# Mutating a nanobody against a DinB-like protein

The target is a DinB-like domain-containing protein from Bacillaceae.

Target sequence: MKLQLDTSRKEVVQSVEMVSEDEMNLKPTDTTWSISQVLEHLYKTEKEITKAIHYTLTLPEQEPLPDKPIALTLDRTFKIKAKNSIVPSEKKMNKQQLLTDLESSRKELFTLIDSIPNDIDLTTRGFIHPAFKTLSLKQWIEFIGYHERRHLEQIHEIKDAVRKRNTSAQSKS

Starting nanobody, numbered sequentially like the target: QVQLVETGGGLVQPGGSLRLSCTASGFTFSSNIMTWYRQAPGKQRELVAVINPDGDKTNYTDSVRGRFTISRDNTKNMVYLQMNSLKPEDTAVYYCNVFSSDSWGQGTQVTVSS

Every structure and binding outcome here comes from computation rather than experiment.

## The CDR2 and CDR3 contacts

Step 1. The binder's D54, in CDR2, has no stable contact with the target. Is there any binding penalty from D54E?

Result: None; the prediction is a gain, and this design becomes the parent for further mutations. E54 also lacks a lasting contact, so contacts do not explain the improvement.

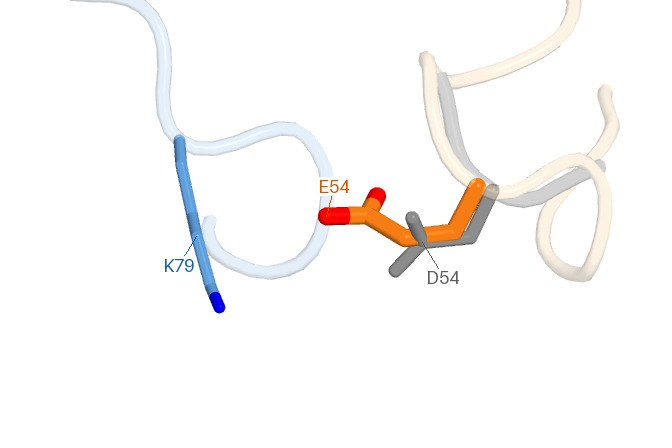
Binder mutation D54E near target K79, with the old side chain gray, the new one orange and target residues blue. These views use one predicted model apiece and draw its polar contacts as dashes; only those that persist from model to model count as bonds in the text.

Step 2. The binder's D102, in CDR3, forms a salt bridge with target K68 and a hydrogen bond with target T134. If we introduce D102S, should we expect improvement?

Result: No, expect a steep decline, with no reliable binding pose. Serine is shorter and uncharged, so losing the salt bridge is a likely cause.

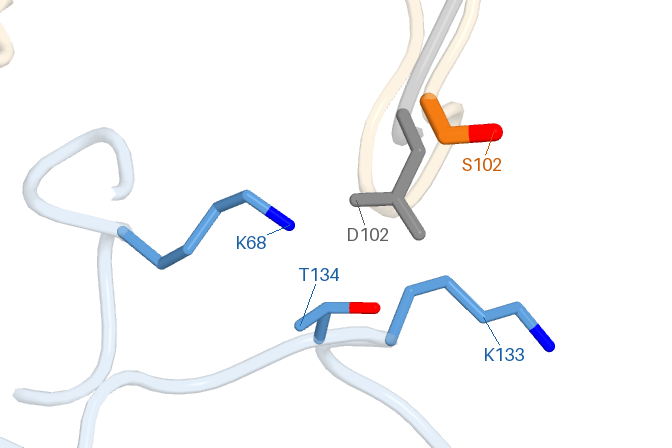
D102S laid onto the parent's pose, with target K68, K133 and T134.

Step 3. The binder's N52 rests against target F78, while its F99 meets target P69, I80, A131 and F132. Does N52T+F99Y leave affinity intact?

Result: No, predicted affinity drops sharply, and the complex cannot be modelled with confidence. Tyrosine's hydroxyl may suit the nonpolar patch poorly, but either mutation could be responsible.

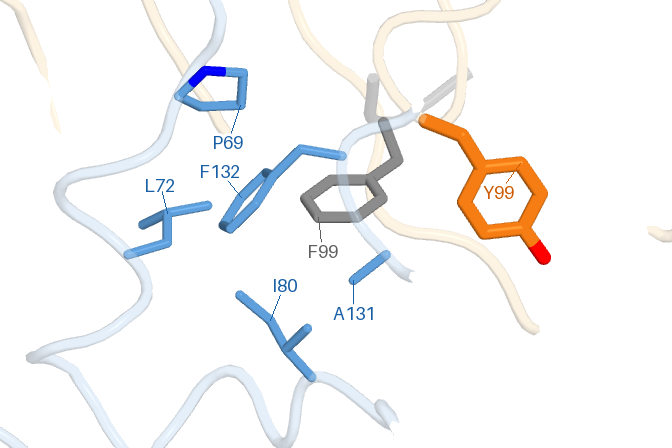
F99Y laid onto the parent's pose, with target P69, L72, I80, A131 and F132.

Step 4. The binder's F99 still occupies that nonpolar patch. Is it true that F99L would leave binding unaffected?

Result: No, predicted binding rises, and L99 is carried forward. It keeps only target P69 and F132, but the interface shifts around it. Binder Y37 gains a hydrogen bond to the target's D67 backbone, and binder D102 reaches target K133. Binder R45 loses target P66 and D67, and binder S100 loses its backbone hydrogen bond to target K68. The smaller hydrophobic side chain may let the nanobody settle more favorably.

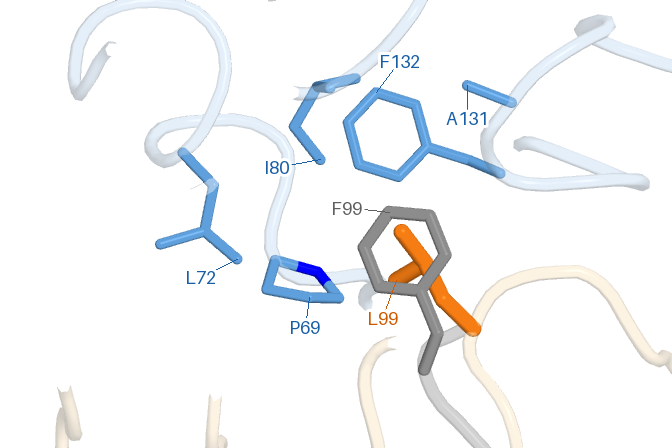
F99L with target P69, L72, I80, A131 and F132.

Step 5. The binder's S100 grazes target A131 and K133, and its S101 grazes target K68 and K133. Compared with the parent, does S100G+S101T bind better?

Result: No, predicted binding declines greatly, leaving the pose uncertain. Glycine may loosen CDR3, or threonine may crowd it; this pair cannot separate the two.

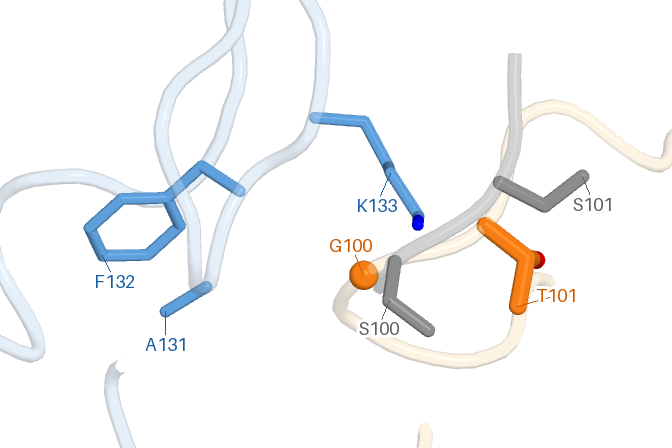
S100G+S101T with target A131, F132 and K133.

Step 6. The binder's S100 remains in light contact with target A131 and K133. Is there a penalty for S100I?

Result: Yes, a penalty is predicted, so serine stays. I100 brushes the same two residues, suggesting that its hydrophobic bulk buys no useful packing.

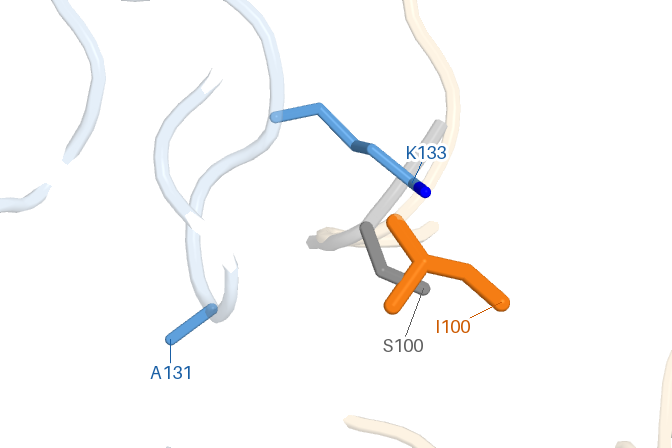
S100I with target A131 and K133.

## Around target F78

Step 7. The binder's T58, in CDR2, only skims target F78. Should we expect T58V to improve the binder?

Result: No, expect no meaningful change, and the parent stands. The similarly shaped V58 is just as marginal a contact, so the hydroxyl seems to matter little.

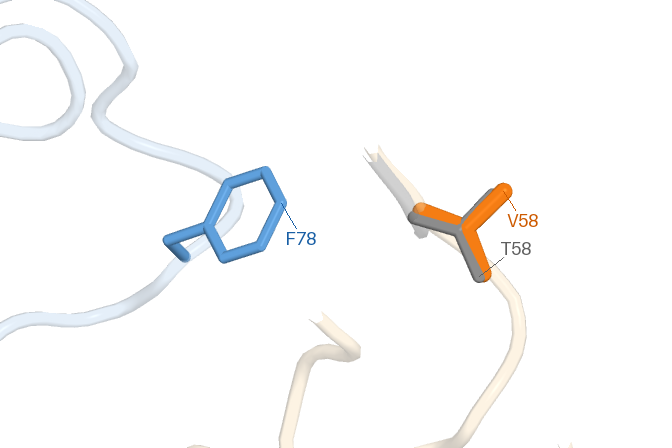
T58V with target F78.

Step 8. The binder's I33, in CDR1, lies against target F78, and its V50, in CDR2, against target P69 and F78. Is affinity intact after I33V+V50D?

Result: Predicted affinity actually increases, and both mutations are kept. V33 touches target L72 as well as F78, while D50 retains only P69. Binder L99 now reaches target F78 as binder N52 and K57 leave it. K57 trades its packing against target T77 for a hydrogen bond and gains a salt bridge with target D75. This rearrangement may offset placing a charge beside nonpolar residues, but neither mutation can be credited alone.

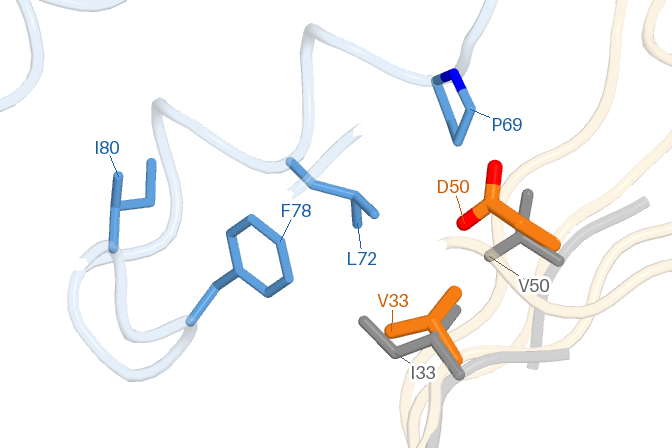
I33V+V50D with target P69, L72, F78 and I80.

## CDR3 and the target's 131–133 segment

Step 9. The binder's S100 sits at the fringe of target A131 and K133. Would S100K leave binding unaffected?

Result: No, predicted binding falls a long way, and no dependable pose emerges. A long, positive side chain may be crowded here or repelled by target K133.

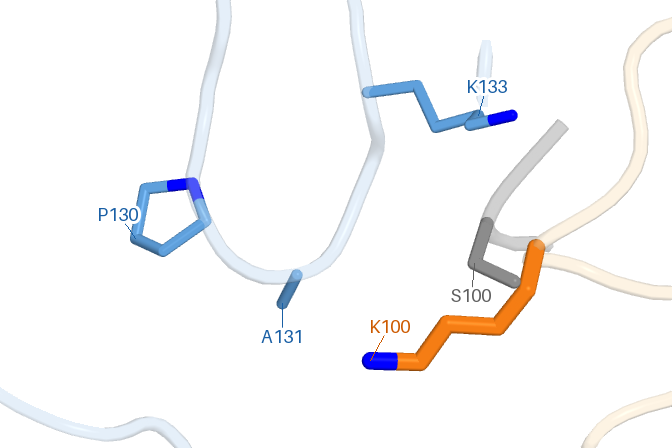
S100K with target P130, A131 and K133.

Step 10. The binder's L99 nestles against target P69, F78 and F132. Does the L99F version bind better than the parent?

Result: No, modelled binding is far poorer, with no trustworthy placement. The starting design accommodates phenylalanine here, so the changes at binder positions 33 and 50 may have left less room for the ring.

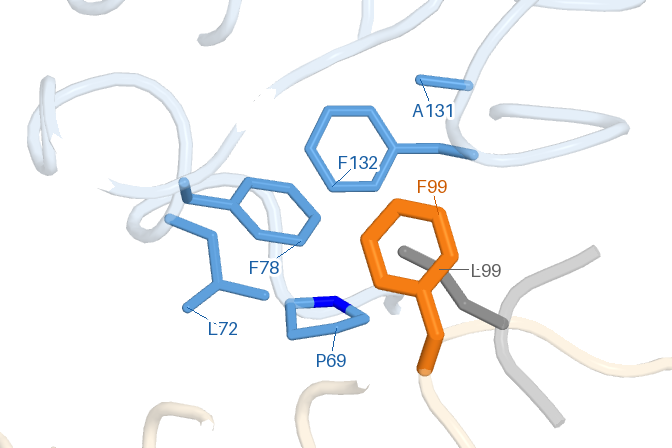
L99F with target P69, L72, F78, A131 and F132.

Step 11. The binder's S31, in CDR1, makes no persistent contact, and its S100 grazes target A131 and K133. Does S31D+S100T carry a penalty?

Result: No, it brings a predicted gain and becomes the parent. D31 stays out of steady contact, and T100 only brushes target K133. These contacts explain neither the gain nor which mutation supplies it.

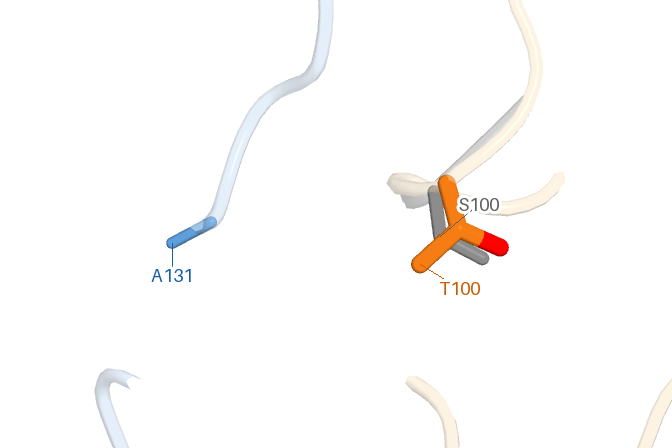
S100T with target A131.

Step 12. The binder's S101 lightly touches target K133. If we introduce S101F, should we expect a better binder?

Result: No, expect a large decline and an unresolved pose. A bulky ring may distort the loop between the contact residues L99 and D102 of the binder.

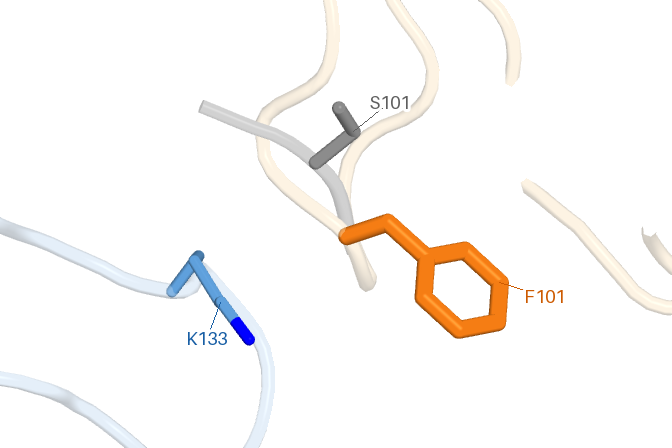
S101F laid onto the parent's pose, with target K133.

## The patch of target P69, F78 and F132

Step 13. The binder's L99 contacts all three of these residues. Does affinity survive L99E?

Result: No, predicted affinity plunges, and the docking becomes unreliable. Burying a carboxylate among nonpolar rings is probably costly.

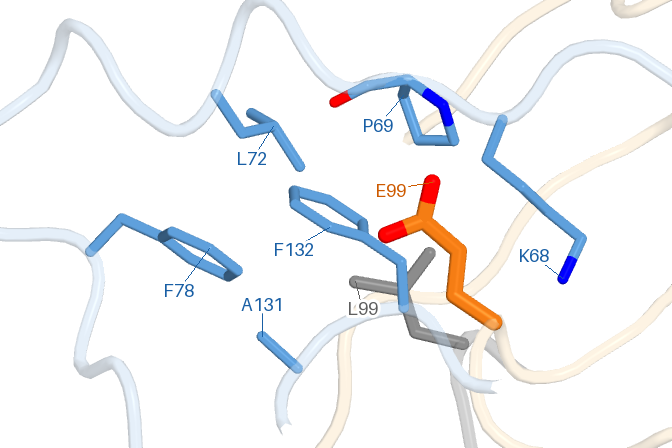
L99E laid onto the parent's pose, with target K68, P69, L72, F78, A131 and F132.

Step 14. With the binder's L99 on the same patch, is it true that L99S makes no difference?

Result: No, computed binding drops heavily, with no convincing pose. Serine is likely too small and polar to cover this surface.

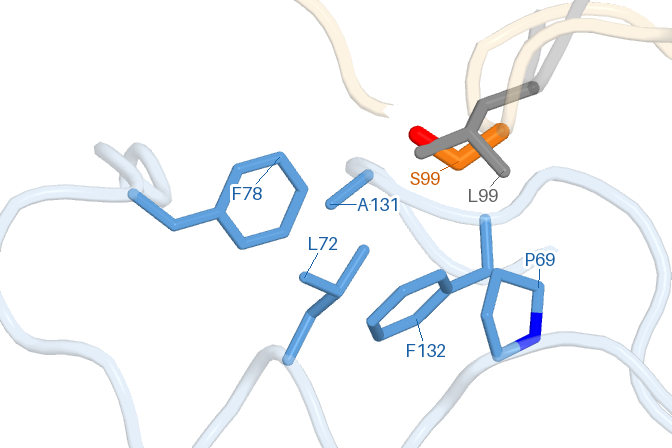
L99S with target P69, L72, F78, A131 and F132.

Step 15. The binder's N59 skims target L72, and its L99 still meets target P69, F78 and F132. Does N59D+L99V improve on the parent?

Result: No, predicted binding is much worse, and the pose is again in doubt. Valine may be too short to span the patch, though the new charge at binder position 59 could also be to blame.

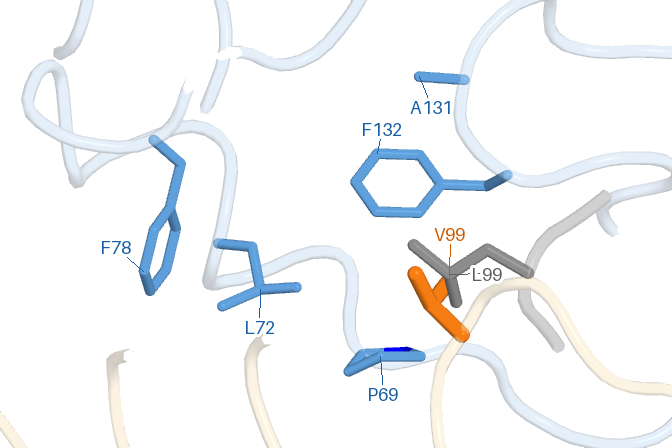
L99V with target P69, L72, F78, A131 and F132.

## What the target wants

The best design comes from step 11 and carries S31D+I33V+V50D+D54E+F99L+S100T. Its predicted binding is far better than the start's, and its interface is modelled with confidence.

Final sequence: QVQLVETGGGLVQPGGSLRLSCTASGFTFSDNVMTWYRQAPGKQRELVADINPEGDKTNYTDSVRGRFTISRDNTKNMVYLQMNSLKPEDTAVYYCNVLTSDSWGQGTQVTVSS

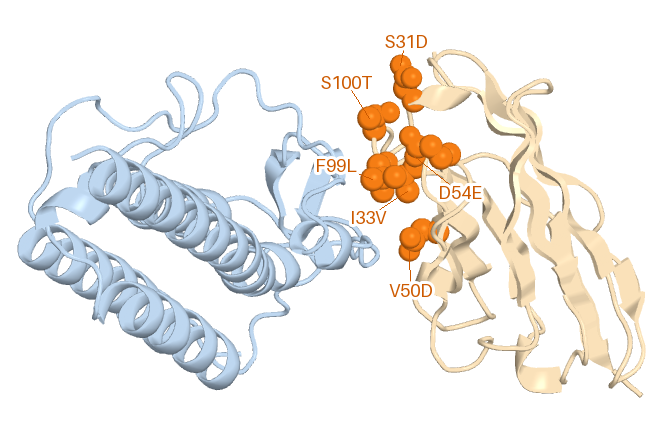
The final complex, with the target pale blue, the binder pale orange and side chains that differ from the start as orange spheres.

The predictions favor two anchors in the binder's CDR3: leucine at 99 against target P69, F78 and F132, and aspartate at 102, pairing with target K68 and hydrogen-bonding to target T134. Between them, they favor small polar residues, with threonine or serine at 100 and serine at 101.

The final model also has binder K57 bonding to target D75 and T77, and binder V33 against target L72. The binder's framework covers the target's 64–69 loop: Q44 meets P64, Y37 and W104 meet P66, L47 meets P69, and Y37 hydrogen-bonds to the D67 backbone. Of these residues, only position 33 is varied, and never alone.

The predictions argue against polar or charged residues at binder position 99, an aromatic ring there once the interface has rearranged, bulky side chains at 100 or 101, and giving up the acid at 102.